Substitutions in a minibinder against a bacterial acetyltransferase

The target is a bacterial acetyltransferase, or possibly one domain of it, and the binder is a helical protein of 68 residues.

Target sequence: MIHKFNDITPEISEDVFLAPDCQIIGNVKIGKGSSIWFNTTLRGDIGPINIGEYTNIQDNSVVHIDSNFPVIIGNRVTVGHNAIIHGCEIADNCLIGMGAIILNGAKIGESCLIGAGTLITENKIIPPYSLVIGVPGRIVRNLTEEEIEKLKNSAKEYYNLSKKYLLK

Starting binder: GPTLGSLSASEKKRLMRSARAYARAYDPGITEDELAPILAAIVLRNLGDMQVVVDFIDRKIEEIRARR

The site lies toward the target's C-terminus, where a loop carrying I125, P127, P128 and Y129 is joined by I139 from a strand and E145 from a helix. The starting binder faces the loop and E145 with its helix 1, and reaches I139 and P127 with its helix 3. Throughout, residues numbered above 100 are the target's, and all others are the binder's.

Every structure here is modeled, and every verdict on binding is a prediction drawn from such a model, not a measurement. Each mutant is made from, and compared with, the parent sequence, meaning the best design up to that point.

Mutant 1. Consider R14V+S18Y. Relative to the parent sequence, predicted affinity is sharply lowered. In the parent's helix 1, R14 lies against the target's Y129 and forms a salt bridge with E145, while S18 hydrogen-bonds to the backbone of P128. The mutant cannot be placed reliably on the target. Valine has neither arginine's reach nor its charge, and tyrosine may be too bulky to replace serine, so either substitution could be responsible.

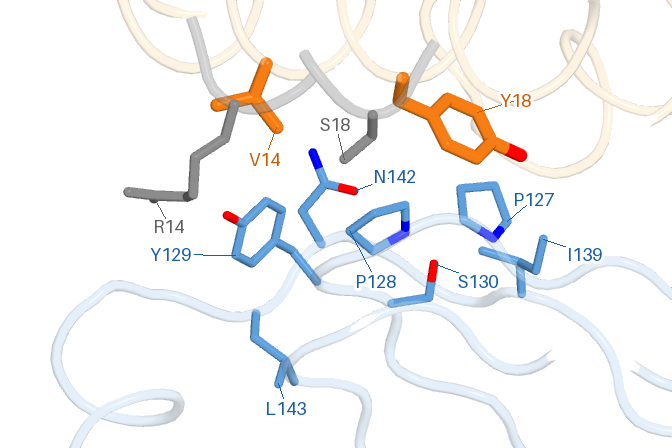
R14V+S18Y near target P128, Y129 and N142, with old side chains in gray, new ones in orange and target residues in blue. The close-ups each come from a single predicted structure, whose polar contacts are dashed; the text counts only contacts that most of the models share.

Mutant 2. Carrying S18I+A25Q, the binder is predicted to bind the target far less readily. Isoleucine has no hydroxyl to offer the P128 backbone. Farther along helix 1, glutamine puts a long polar side chain where A25 only grazes the target's K107 and I125. The model finds no dependable binding arrangement, and the two effects cannot be separated.

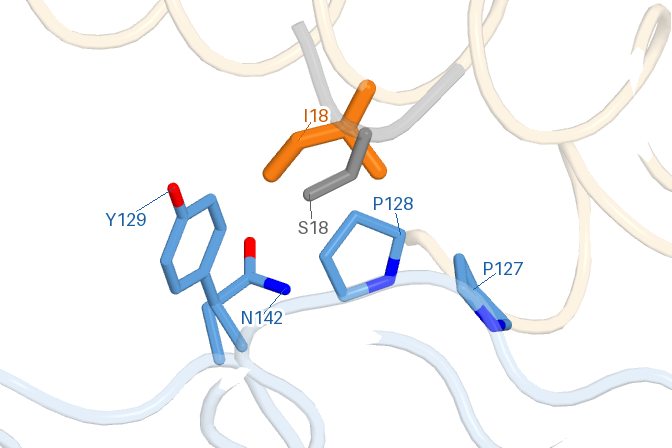
S18I beside target P127, P128, Y129 and N142.

Mutant 3. With Y22N in place, the binder is predicted to underperform the parent sequence by a wide margin. The ring of Y22, in helix 1, rests on the target's I125 and P127, and with asparagine there the binder's placement becomes uncertain. This single substitution suggests that the nonpolar patch needs a broad cover, which a short polar amide cannot provide.

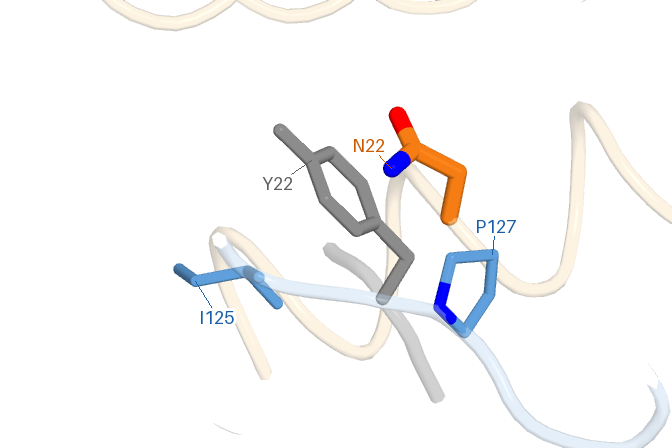
Y22N beside target I125 and P127.

Mutant 4. R17E strengthens predicted binding to the target. In helix 1, R17 hydrogen-bonds to the target's Y129, whereas E17 merely brushes it, so the contacts do not explain the gain. One possibility is that reversing the charge suits a target surface that carries several lysines and arginines. R17E enters the parent sequence.

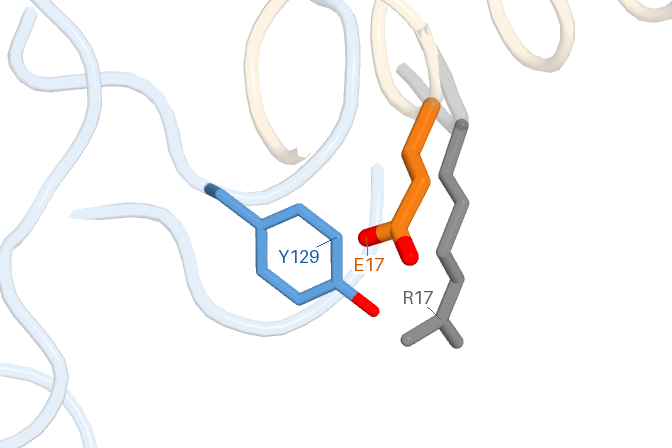
R17E beside target Y129.

Mutant 5. Introducing S18H is expected to lower binding greatly. The parent's hydrogen bond from S18 to the P128 backbone gives way to a model with no trustworthy docking position. This time position 18 is changed alone. Histidine can also donate a hydrogen bond, so polarity is apparently not enough, and the small size of serine probably matters this close to the target's loop.

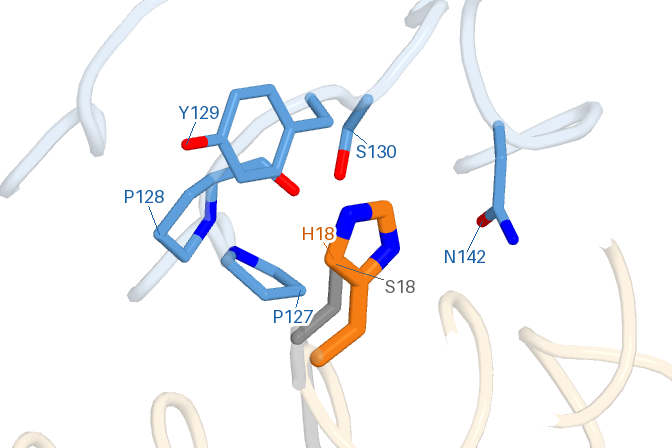
S18H beside target P127, P128, Y129 and N142.

Mutant 6. Consider A21V+A25G. The computed affinity falls far below that of the parent sequence. Both positions are in helix 1, and their contacts hardly change: V21 sits against the target's P128 as alanine does, and G25 still just skims I125. The contacts therefore leave the drop unexplained. Glycine and the beta-branched valine both favor a helix less than alanine, which may contribute.

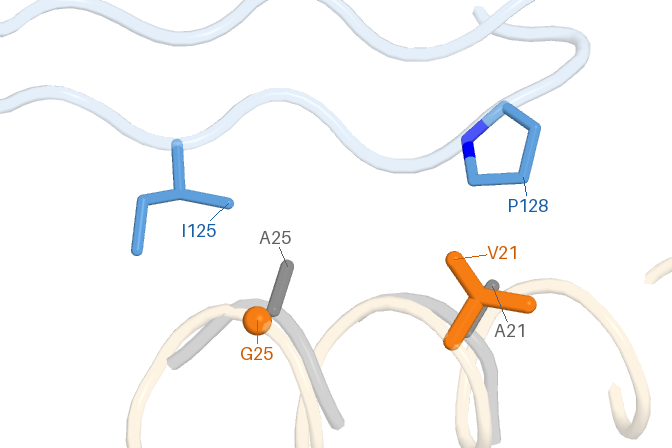
A21V+A25G beside target P128 and I125.

Mutant 7. Given R14H+S18D, the binder is predicted to engage the target much less readily, and its position can no longer be modeled with confidence. Histidine is shorter than arginine and mostly neutral, making it a poor substitute in the salt bridge with the target's E145. Aspartate is small but normally cannot donate a hydrogen bond, as S18 presumably does to the P128 carbonyl. Both substitutions are plausible causes.

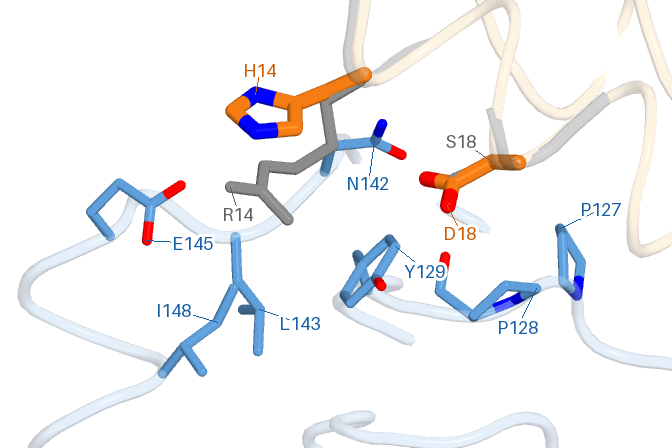
R14H+S18D, with the mutant overlaid on the parent's pose, near target P128, Y129 and E145.

Mutant 8. With E17D in place, the binder roughly matches the parent sequence in predicted binding. The shorter side chain keeps the negative charge but gives up the faint contact with the target's Y129. That contact seems to count for little, which fits the idea that charge matters more than reach at position 17. The parent keeps E17.

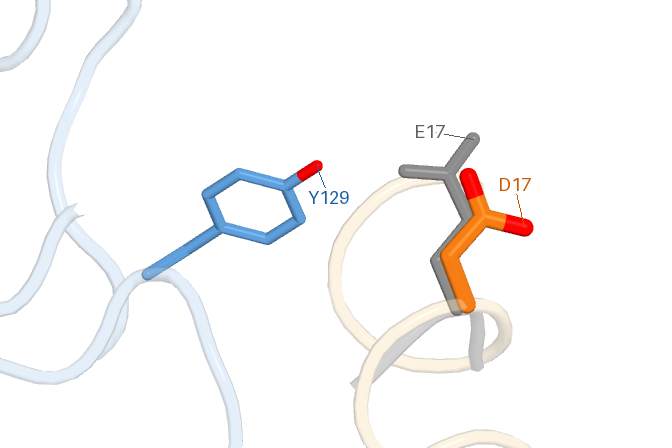
E17D beside target Y129.

Mutant 9. V43D strengthens the modeled binding. Position 43 lies in a binder loop, and neither valine nor aspartate makes a lasting contact with the target. The changes appear elsewhere: binder D49 gains a salt bridge with the target's R138, while M50 leaves P127, settles against R141 and forms a backbone-to-backbone hydrogen bond with V140. The substitution seems to act indirectly, perhaps by reshaping the loop so that the start of helix 3 fits the target's strand. V43D is carried forward.

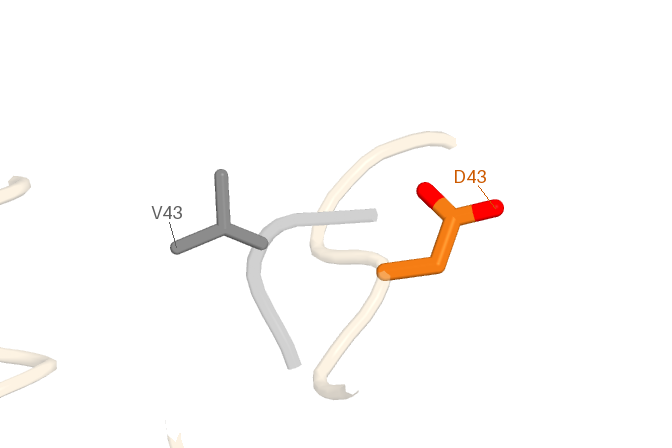
V43D, with the earlier binder overlaid on the mutant's pose and no target residue near enough to draw.

Mutant 10. Introducing R14S is predicted to lower binding drastically. Serine is too short to reproduce arginine's contact with the target's Y129 and has no charge to pair with E145, and the model offers no reliable complex. Changed alone, R14 emerges as a likely anchor for helix 1. Its loss might account for mutants 1 and 7, although both also alter the sensitive position 18.

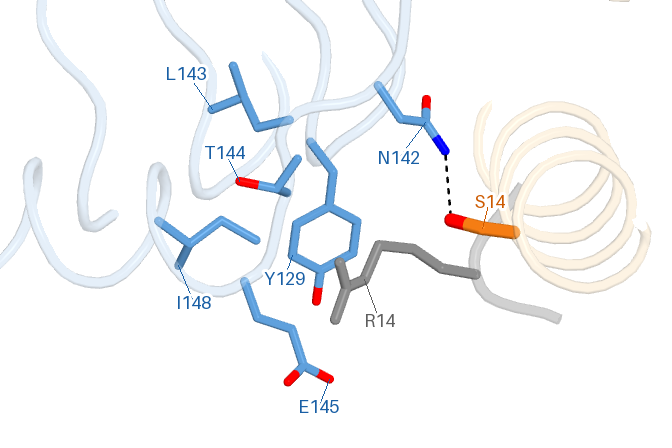
R14S near target Y129, N142 and E145.

Mutant 11. Consider Q51G. Against the parent sequence, predicted affinity is lowered. Q51, in helix 3, hydrogen-bonds to the target's K124, lies along R138 and I139, and bonds to the I139 backbone, including through its own backbone. Glycine retains only a glancing contact with I139. The contacts that arrived with V43D also vanish, and M50 returns to P127, suggesting that Q51 holds its neighbors in register with the strand.

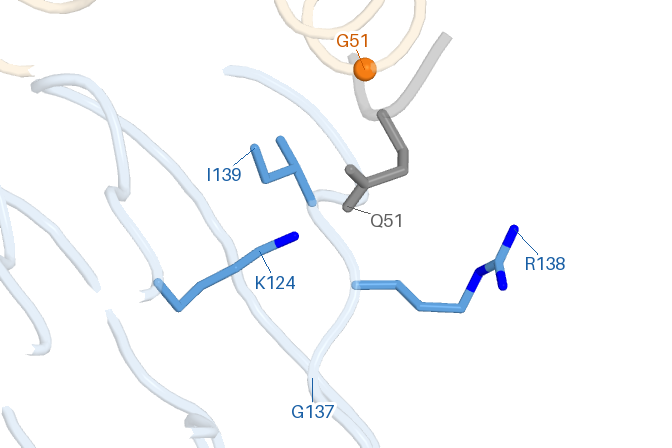
Q51G beside target K124, R138 and I139.

Mutant 12. Bearing D49N+V54I, the binder is expected to bind the target less readily. Loop residue D49 pairs with the target's R138 and touches V140, but neutral N49 does neither and only grazes N142. In helix 3, V54 contacts both P127 and I139, while the larger I54 keeps only P127. M50 also loses its hold on I139, V140 and R141, and a new contact between binder L15 and N142 does not compensate. The lost charge pair is a plausible cause, but V54I may share the blame.

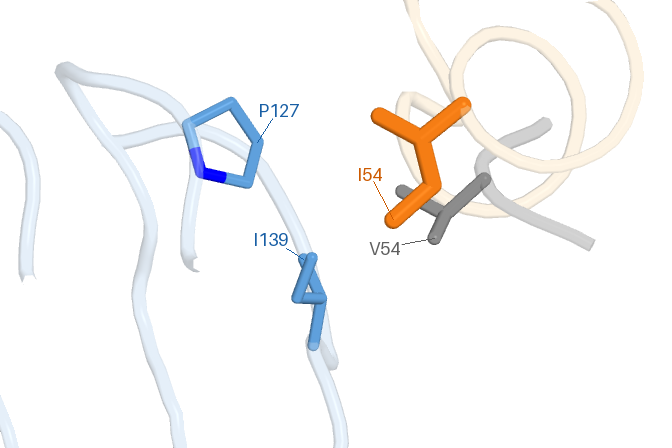
V54I beside target P127 and I139.

Mutant 13. With Q51W in place, the binder falls far short of the parent sequence in predicted binding. Tryptophan leans on the target's R138 but loses glutamine's hydrogen bonds to K124 and I139. As with glycine, the D49 salt bridge breaks and M50 shifts from V140 and R141 to P127. Since both a smaller and a larger residue do worse, position 51 appears to need glutamine's slim shape and hydrogen-bonding amide.

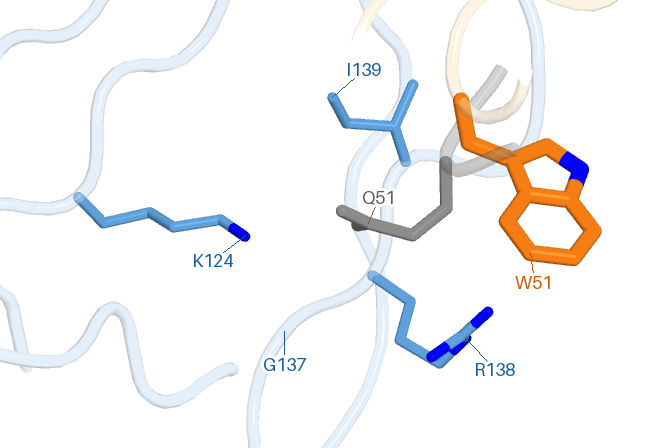
Q51W beside target K124, R138 and I139.

Mutant 14. R14H+Y26F greatly weakens predicted binding. H14 still touches and hydrogen-bonds to the target's E145, but the salt bridge and the contact with Y129 are gone. F26, also in helix 1, covers I125 as tyrosine does. In helix 3, M50 and Q51 lose their backbone-to-backbone bonds with the strand, and M50 trades R141 for P127. Mutant 10 makes R14H the likelier cause, though Y26F is never tested alone.

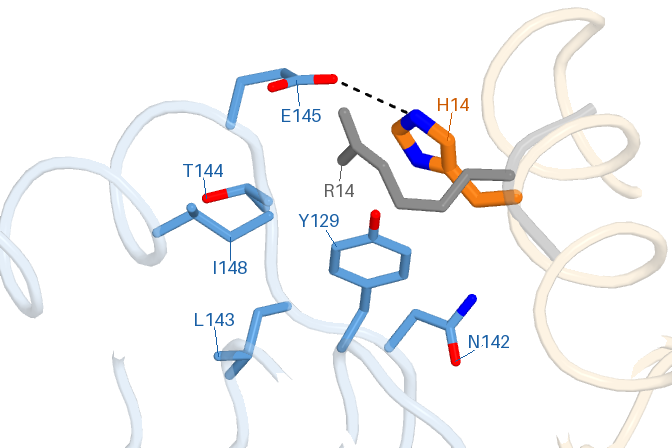
R14H near target Y129, N142 and E145.

Mutant 15. Introducing M16F+A25V is predicted to raise binding. In helix 1, A25 scarcely reaches the target's I125, whereas V25 sits firmly against it, extending the nonpolar cover given by Y22 and Y26. Position 16, in the same helix, has no sustained target contact as either methionine or phenylalanine. The valine offers the more visible explanation, but F16 could help within the binder's own fold. Both join the parent sequence.

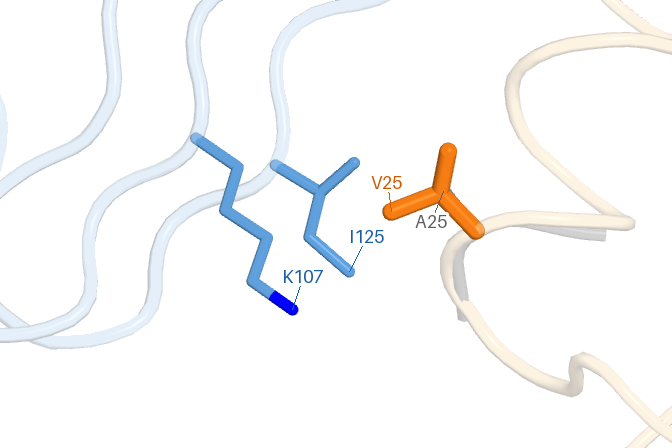
A25V beside target K107 and I125.

Mutant 16. Consider Q51W again, now in the updated parent sequence. Predicted affinity is once more sharply lowered. Tryptophan contacts both R138 and I139 on the target this time, yet still makes none of glutamine's hydrogen bonds. Binder D49 lets go of R138 and V140, E17 loses contact with Y129, and M50 moves onto P127. Nonpolar contact at position 51 apparently cannot replace the polar network.

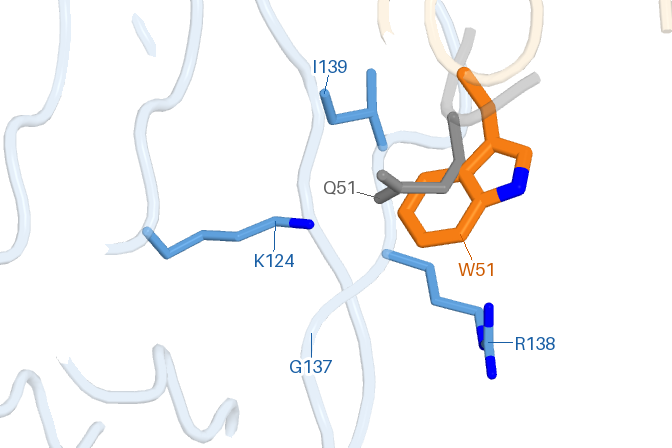
Q51W in the updated parent, beside target K124, R138 and I139.

Mutant 17. Carrying S10A+V52E, the binder is predicted to bind the target more readily. Position 10, in helix 1, has no persistent target contact before or after, and position 52, in helix 3, only brushes R138 in either form. The contacts do not account for the gain. Alanine may steady its helix, and glutamate may be drawn to the positive R138 from a distance, although no salt bridge appears. Both substitutions are kept.

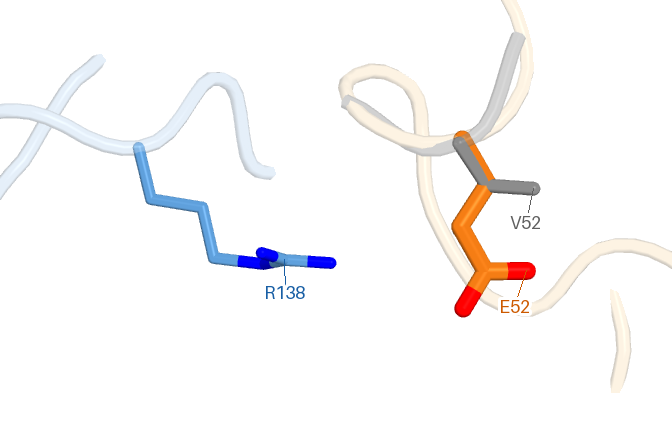
V52E beside target R138.

Mutant 18. With E11I in place, the binder is predicted to underperform the parent sequence heavily. E11, in helix 1, only skims the target's N142, and isoleucine makes no stable contact. Elsewhere, binder L15 loses its backbone hydrogen bond to N142, and both D49's contact and M50's backbone bond with V140 disappear. A branched nonpolar residue here may disturb how the binder seats, despite the slightness of the original contact.

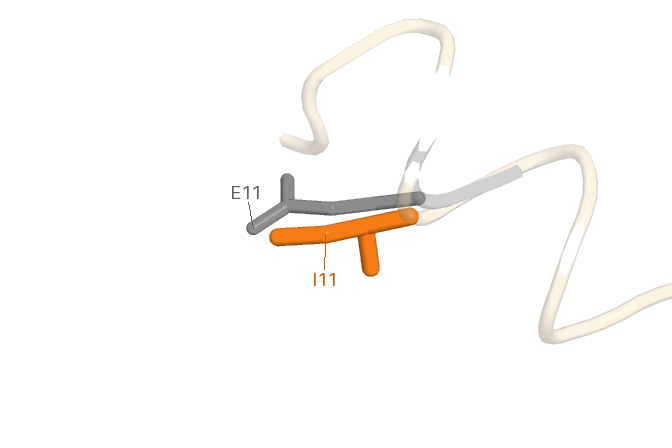
E11I, with no target residue near enough to draw.

The best design overall is mutant 17, which carries S10A+M16F+R17E+A25V+V43D+V52E. Its interface is modeled with confidence, and it is predicted to bind far better than the starting design.

Final binder: GPTLGSLSAAEKKRLFESARAYARVYDPGITEDELAPILAAIDLRNLGDMQEVVDFIDRKIEEIRARR

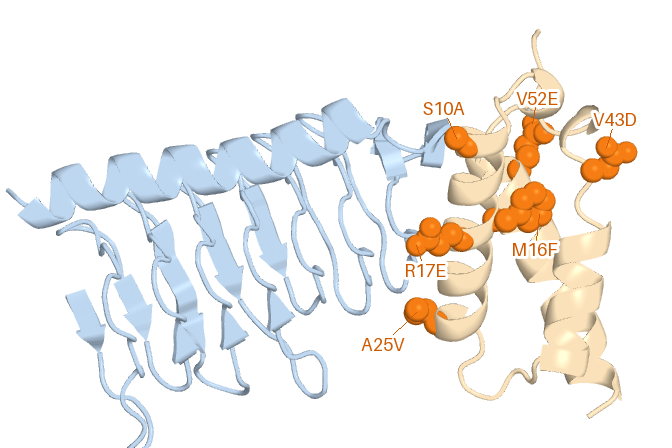
The final complex, with the target in pale blue, the binder in pale orange and the side chains that differ from the start as orange spheres.

Along helix 1, the predictions favor a long, positive side chain at binder position 14, where arginine pairs with the target's E145 and lies against Y129 and N142. They favor a small hydrogen-bond donor, serine, at 18 for the P128 backbone. The target's I125 and P127 appear to want nonpolar cover: an aromatic ring at 22, supported by tyrosine at 26 and probably valine at 25, with alanine at 21 against P128.

Along the target's strand, the predictions favor an acidic residue at binder position 49 for R138, and glutamine at 51 for hydrogen bonds to K124 and the I139 backbone. In the best design, M50 lies along I139, V140 and R141 while its backbone bonds to V140, and V54 spans P127 and I139. Acidic residues with little or no direct contact are also favored at 17 and 43, and possibly at 52.

The predictions argue against shortening or neutralizing R14, enlarging S18, making position 22 small and polar, exchanging Q51 for glycine or tryptophan, and placing isoleucine at 11. The pairs A21V+A25G and D49N+V54I are disfavored too, though neither loss can be assigned to a single substitution.